Reading a Nanobody Interface on a Putative Zinc Protease Domain, One Substitution at a Time

The target is a putative ATP-dependent zinc protease domain-containing protein from the DPANN group of archaea, and the binder is a nanobody, a single antibody domain that reaches its target mainly through three loops, CDR1 to CDR3. Both the structures and the verdicts on binding here are computed predictions; nothing has been measured.

Target sequence: MQERVVLGLTESILVGKLEVIARIDTGATSSSIDKALVDKLNLGPVITSKIIKSASGTKERPVIKAVIQLKNIEIEDEFTVADRSHMTYPVLIGQPILKKGQFLIDPLKEVKK
Starting nanobody: EVQLVESGGGLVQPGGSLRLSCAASGGTSSIYNIGWFRQAPGKEREFVAAINSKRGTTAYADSVKGRFTISADNSKNTAYLQMNSLKPEDTAVYYCAKLNVSGGLDWGQGTLVTVSS

Modelled complex:
Amino acid sequence: MQERVVLGLTESILVGKLEVIARIDTGATSSSIDKALVDKLNLGPVITSKIIKSASGTKERPVIKAVIQLKNIEIEDEFTVADRSHMTYPVLIGQPILKKGQFLIDPLKEVKK
Amino acid sequence: EVQLVESGGGLVQPGGSLRLSCAASGGTSSIYNIGWFRQAPGKEREFVAAINSKRGTTAYADSVKGRFTISADNSKNTAYLQMNSLKPEDTAVYYCAKLNVSGGLDWGQGTLVTVSS
Repeated sequence: MQERVVLGLTESILVGKLEVIARIDTGATSSSIDKALVDKLNLGPVITSKIIKSASGTKERPVIKAVIQLKNIEIEDEFTVADRSHMTYPVLIGQPILKKGQFLIDPLKEVKK
Repeated sequence: EVQLVESGGGLVQPGGSLRLSCAASGGTSSIYNIGWFRQAPGKEREFVAAINSKRGTTAYADSVKGRFTISADNSKNTAYLQMNSLKPEDTAVYYCAKLNVSGGLDWGQGTLVTVSS
């Protein structure tokens, strides 16, 4: 039985060559990325849009593909683009990436900043 | 402040061709990361094609691969969608869209393409 890689509630990732801290969110049906990172790394093109429903209302968000490195595993997947300037972390990793990498989540795992 | 203006739509017979243009103006507009979407009556807007001219990458919906070609001319601040082998199913209003600095999309007003015999 192959041992599955364990993630904490946050993890350091690479987007391109840039290291950022991502929130790991098992409740999110999609991953998201801050627009500032998209601009800085010239990510895109936009390949679709999604309607995102939340407590604050309904918004249409662009979707891009991006490659990240998480625990030395390279994963390409879709990210919704949002203004995350008021959020602690510029990237949120949701269910699709967690499934692709076959990750386990340990909330007790300490996060290095 | 960025304005996107589509043109080139019209009525065409099945099997025909059209070339759509998306001209960008105003602000610090850049067409390097721009896409085409379409919306048929009674249907949701869907992705057609996109280009990132700084990275040299394109993406196409499966329904248009091999028939449509997206390109950009940065000197004219214009993106193009060459549509060949058109089918009645391609009938829609075509919109160009650009990722804006706030993380959303700036949309053009649309150009109608009708494919009918």

Numbering runs sequentially along each chain, not by an antibody scheme. The site poses a mixed chemical problem. The target's loop N42 to V46 offers exposed backbone and the nonpolar surface of P45 and V46. Beside it lie nonpolar I47 and P62, and charged K35 and E60. A binder must satisfy polar groups, cover greasy ones and match charges at once. In the starting model, binder N33 hydrogen-bonds to the backbone of target L43 and V46, N52 does the same at N42, and R45 forms a salt bridge with E60. Binder F37, F47, A50, L99 and L105 supply nonpolar contact. Each candidate below is compared with the incumbent, the best design so far.

1. The first candidate carries V101→M in CDR3. In the incumbent, V101 only grazes the target's K35. The candidate is neither superior nor inferior by the score, so the incumbent stays. M101 makes the same marginal contact with K35. One flexible nonpolar side chain replaces another at the edge of the interface, which probably explains why little changes.

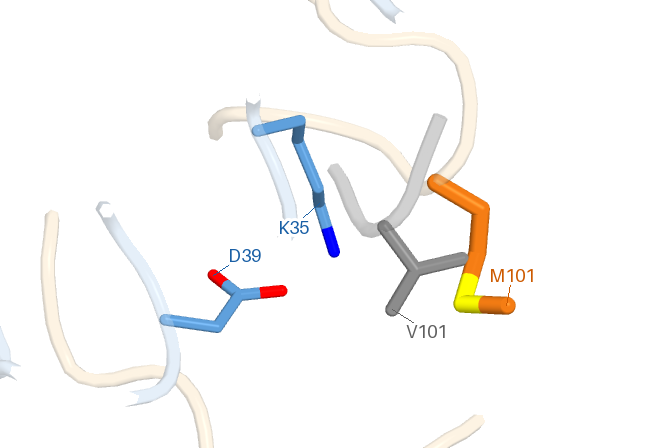
V101→M in close-up, with the old side chain in gray, the new one in orange and target residues K35 and D39 in blue. In every panel, a dashed line is a polar contact in that particular model; the discussion ignores those that don't recur across predictions.

2. The next substitution is K54→R in CDR2, where K54 lies against the target's N42. By the model, the candidate is about as likely to bind as the incumbent, which is retained. R54 keeps the contact with N42 and adds a hydrogen bond to it, while binder W107 now rests against E60. Lysine and arginine share a positive charge, so the swap may simply be too conservative to matter.

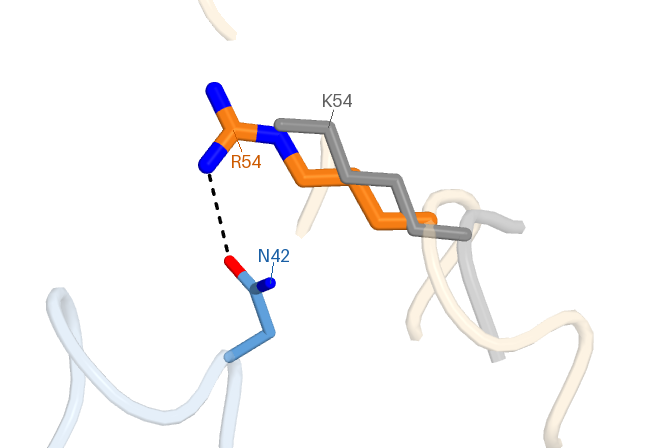
K54→R beside target residue N42.

3. L105→P changes a CDR3 residue whose side chain covers the target's V46 and P62. The candidate is predicted to weaken binding, and L105 stays. The model settles on no reliable placement for this variant, so there are no new contacts to interpret. Proline is smaller than leucine and stiffens the backbone; either property could cost the nonpolar cover seen before.

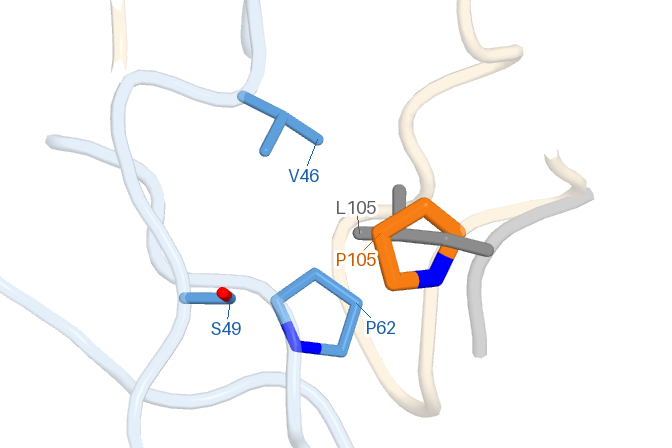
L105→P, with the variant laid onto the earlier design's pose, near target residues V46, S49 and P62.

4. N52→V acts in CDR2. N52 hydrogen-bonds to the backbone of the target's N42 and touches G44 and P45. The candidate is superior by the score and becomes the incumbent, so V52 is carried forward. V52 gives up the hydrogen bond but lies against N42, G44 and P45, and binder A59 now also meets P45. A likely reason is that a nonpolar side chain suits the surface around P45 better than a polar one.

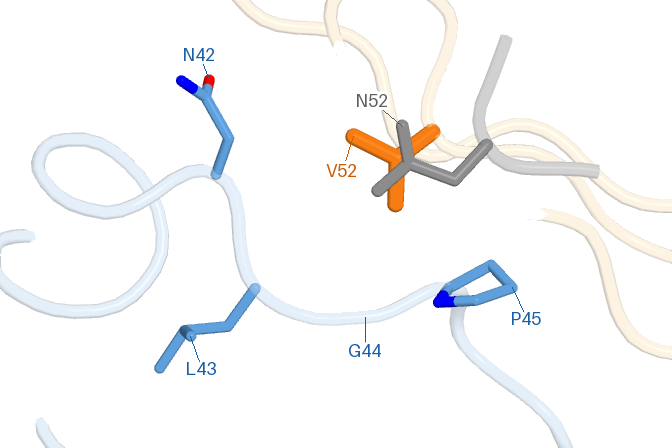
N52→V facing target residues N42, L43, G44 and P45.

5. With V52 in place, T58→Y alters another CDR2 residue, one that just brushes the target's P45. The model rates this candidate far less likely to bind, and T58 is kept. No dependable arrangement emerges for Y58 at the interface. The much larger aromatic ring may be hard to accommodate here, though the absence of a trustworthy pose leaves that unproven.

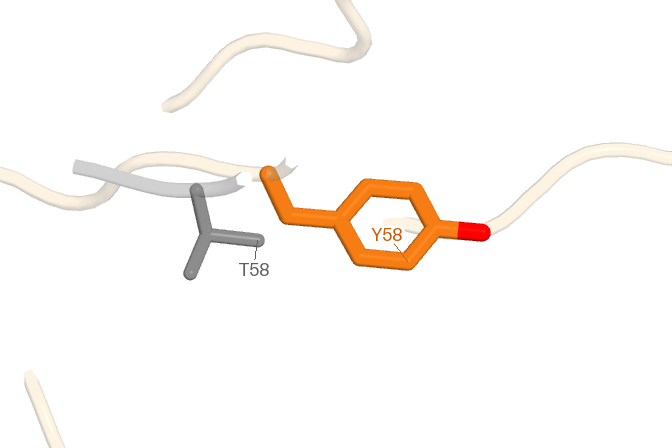
T58→Y in close-up, where no target residue is close enough to be drawn.

6. G103→S adds a small polar side chain in CDR3. G103 sits at light contact distance from the target's K35, P62, V81 and A82. The candidate is predicted to weaken binding severely, and the incumbent keeps G103. The predicted complex is too uncertain to supply contacts for S103. A polar hydroxyl near nonpolar V81 and A82 could be unfavorable, but that is only an inference.

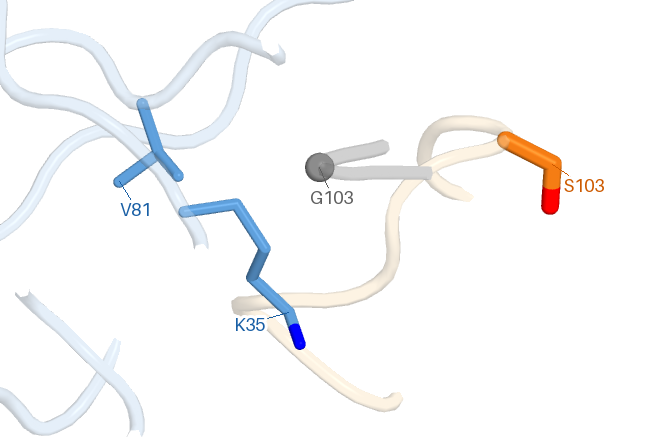
G103→S, with the variant laid onto the earlier design's pose, near target residues K35 and V81.

7. N33→Y falls in CDR1. N33 hydrogen-bonds to the backbone of the target's L43 and V46, and in the current incumbent it also lies against P45. The candidate is far inferior by the score, so N33 remains. The model cannot place Y33 with confidence. Tyrosine still has a polar group, but it is much bulkier than asparagine, so it may not fit where N33 does.

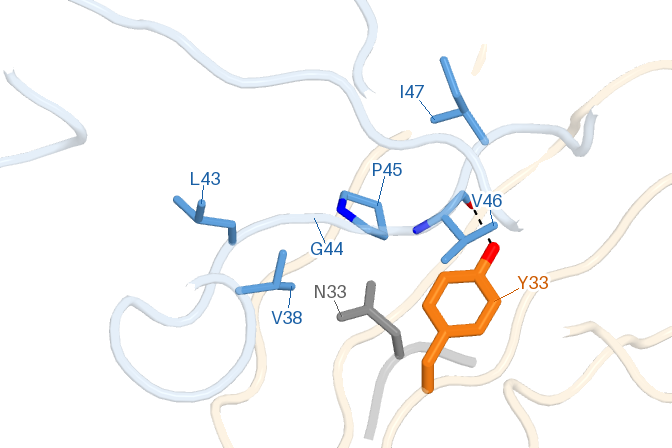
N33→Y near target residues V38, L43, G44, P45, V46 and I47.

8. A50→G trims a CDR2 side chain that contacts the target's P45. The candidate is predicted to strengthen binding and takes over as the incumbent, now carrying V52 and G50. G50 makes only slight contact with P45 and V46, and binder L99 loses its contact with V46. Contacts therefore fall rather than rise, and they do not explain the gain. Relief of crowding is one possibility.

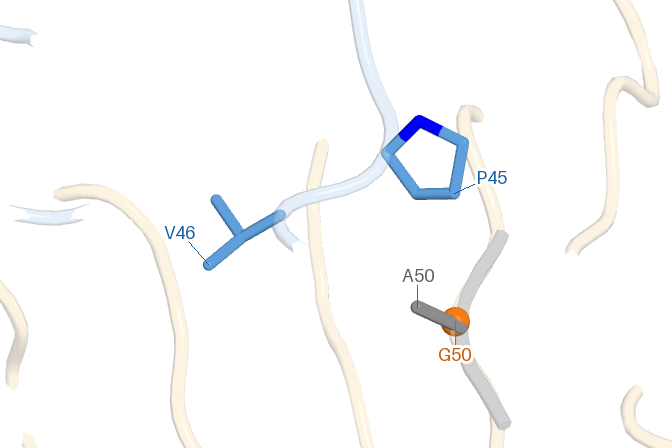
A50→G beside target residues P45 and V46.

9. G50→R places a long, positively charged side chain at the same CDR2 position, where G50 lightly meets the target's P45 and V46. By the model, the candidate is much less likely to bind, and G50 stays. No confident interface forms around R50. Bulk and charge beside these nonpolar target residues are both plausible causes, and this substitution cannot separate them.

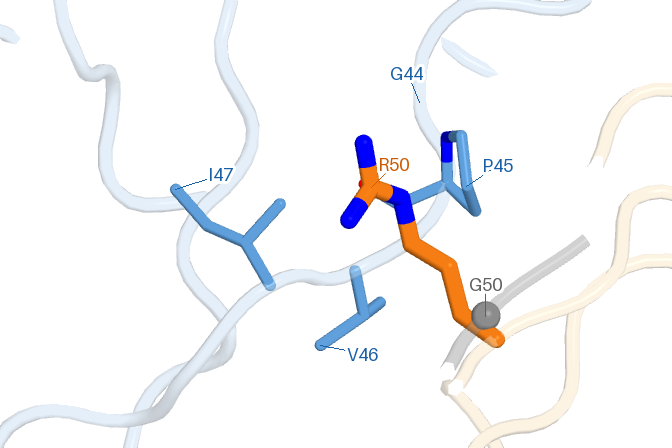
G50→R near target residues G44, P45, V46 and I47.

10. G104→W puts a large aromatic residue in CDR3, where G104 makes faint contact with the target's E60 and P62. The candidate is inferior by the score, and the incumbent is unchanged. W104 does reach the target, lying against K59, E60 and R61. The added contacts do not explain the loss; perhaps so large a side chain disturbs a spot that glycine leaves open.

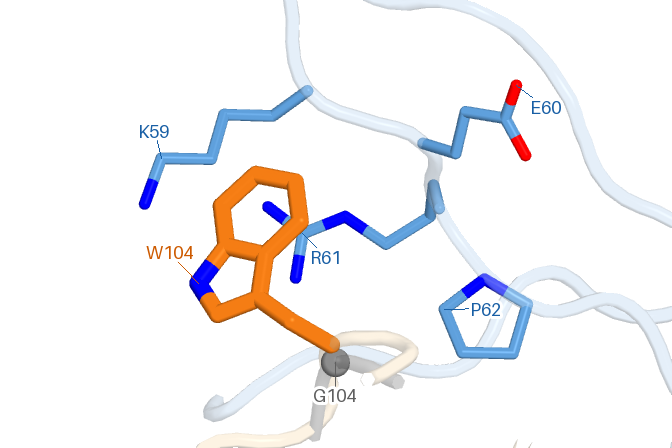
G104→W over target residues K59, E60, R61 and P62.

11. N100→Y changes a CDR3 residue that skims the target's K35. The candidate is predicted to weaken binding by a wide margin, so N100 is retained. Y100 holds no steady contact with the target, and neighboring binder residue L99 loses its contact with K35. The greater size of tyrosine may disturb this part of the loop.

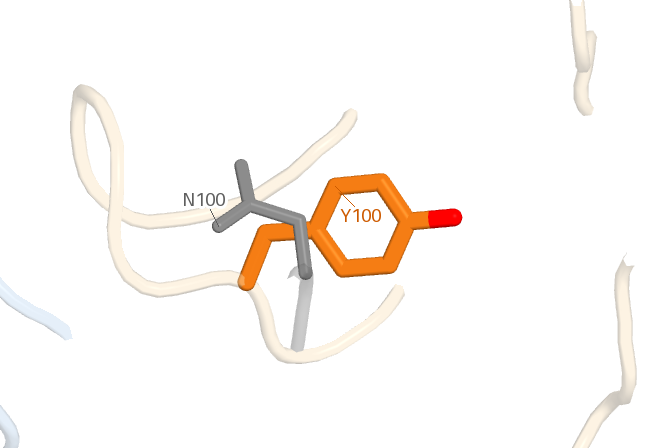
N100→Y in close-up, where no target residue is close enough to be drawn.

12. G103→A adds a single methyl group in CDR3, where G103 lies close to the target's K35, P62, V81 and A82 with little real contact. The candidate is more likely to bind, by the model, and becomes the incumbent with V52, G50 and A103. A103 now sits firmly against K35, V81, A82 and D83. A small nonpolar side chain probably fills this space without demanding more room.

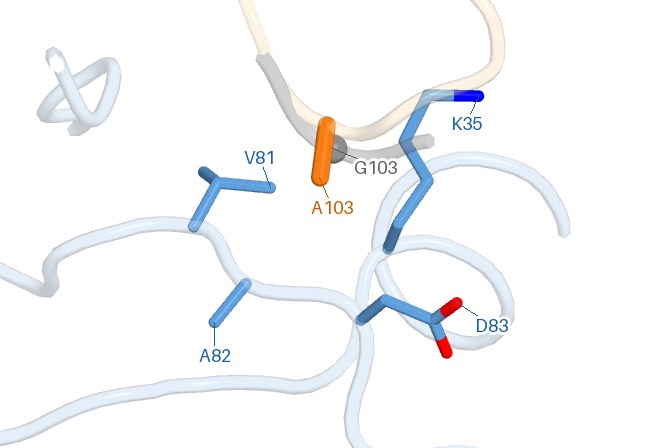
G103→A against target residues K35, V81, A82 and D83.

13. K54→R returns to CDR2 in this new background, where K54 still rests on the target's N42. The score again finds no real difference, and K54 stays. R54 keeps the contact and gains a hydrogen bond to N42, as it did before. The extra bond brings no predicted benefit in either background, perhaps because the positive charge is unchanged.

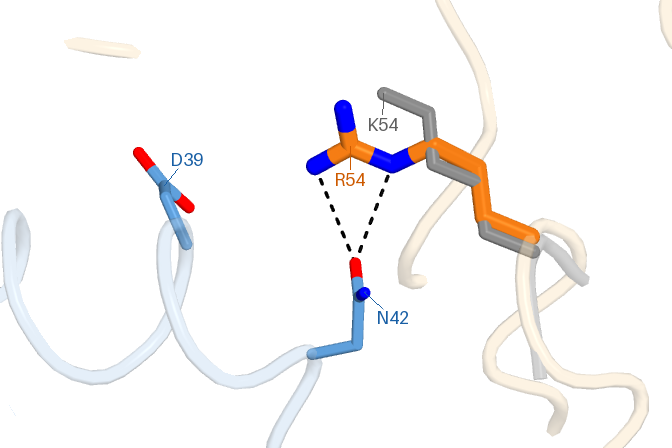
K54→R in the newer background, with target residues D39 and N42.

14. N33→F revisits CDR1, where N33 hydrogen-bonds to the backbone of the target's L43 and V46 and touches P45. The candidate is predicted to bind far more weakly, and N33 remains. F33 lies against P45 and V46, but both hydrogen bonds are gone. Phenylalanine's nonpolar side chain cannot replace them, which is the likely cost.

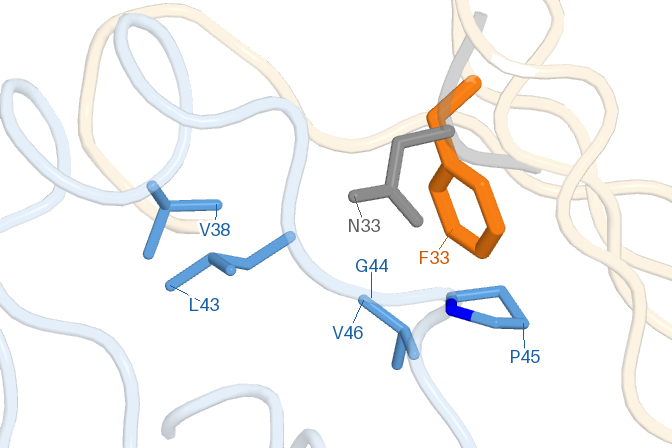
N33→F near target residues V38, L43, G44, P45 and V46.

15. A103→K replaces the small CDR3 side chain that contacts the target's K35, V81, A82 and D83. The candidate is less likely to bind, by the model, so A103 is kept. K103 merely grazes E60. Binder V101 gains contact with K35 and V38, and S102 hydrogen-bonds to K35, but R45 loses its salt bridge with E60, while L99 and L105 lose contact with K35 and P62 respectively. A long, positive side chain probably suits the space beside positively charged K35 poorly.

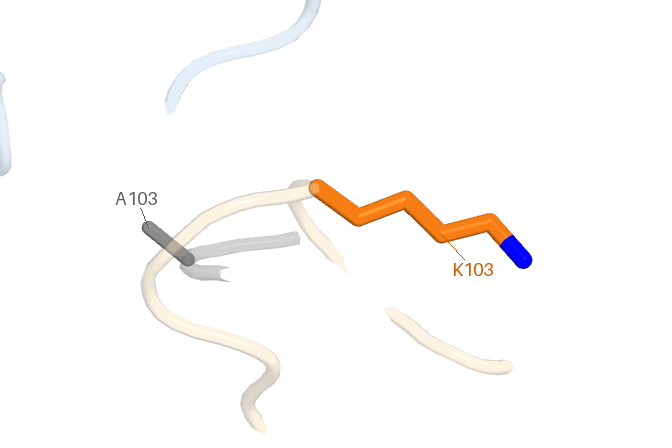
A103→K, with the old binder laid onto the new pose and no target residue close enough to be drawn.

16. N33→V tests a compact nonpolar side chain in CDR1, in place of the asparagine that bonds to the backbone of the target's L43 and V46 and touches P45. The candidate is far inferior by the score, and the incumbent stands. V33 keeps nonpolar contact with P45 and V46 but forms neither hydrogen bond. Their loss is again the likely reason, this time without the bulk of an aromatic ring.

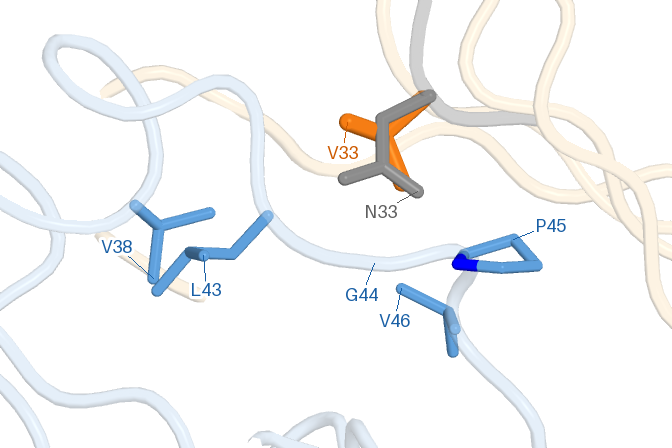
N33→V near target residues V38, L43, G44, P45 and V46.

The best design overall therefore combines N52→V, A50→G and G103→A. It is predicted to be far superior to the starting nanobody, though the model is only moderately confident in its interface.

Final nanobody: EVQLVESGGGLVQPGGSLRLSCAASGGTSSIYNIGWFRQAPGKEREFVAGIVSKRGTTAYADSVKGRFTISADNSKNTAYLQMNSLKPEDTAVYYCAKLNVSAGLDWGQGTLVTVSS

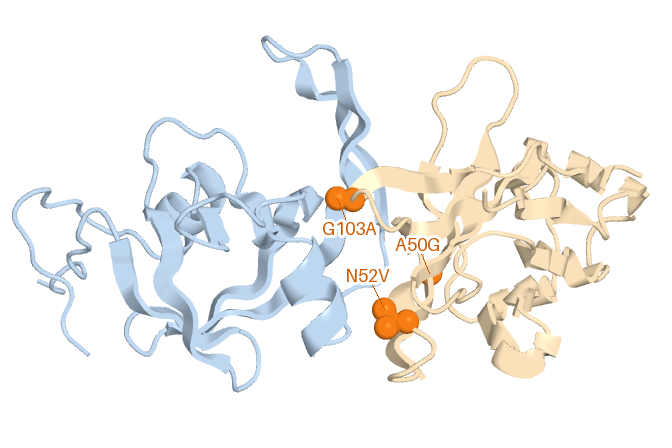
The whole final complex, with the target in pale blue, the binder in pale orange and the side chains that differ from the start shown as orange spheres.

What does this target want from a binder? The predictions favor polar anchoring in CDR1. N33 bonds to the backbone of target L43 and V46, and Y, F and V all fare far worse there. Nonpolar contact alone does not compensate.

In CDR2, they favor a nonpolar V52 against N42, G44 and P45, and very little bulk at position 50: glycine surpasses alanine, while arginine fails badly in the model. Position 54 accepts either K or R. Tyrosine at position 58 is best avoided.

In CDR3, position 103 favors a small nonpolar residue beside K35, V81, A82 and D83. Alanine does better than glycine, lysine does worse than alanine, and serine is far worse than glycine in an earlier background. L105 covers V46 and P62, and proline is a poor replacement. Large aromatics are disfavored at positions 100 and 104, while position 101 tolerates V or M.

Framework residues R45 and W107 meet E60 through a salt bridge and a hydrogen bond, and F37 and F47 cover I47. None of these four was varied, so keeping them is prudent rather than proven. The broader lesson is that more contact does not guarantee a better prediction: W104 gains contacts and loses ground, while G50 does the reverse.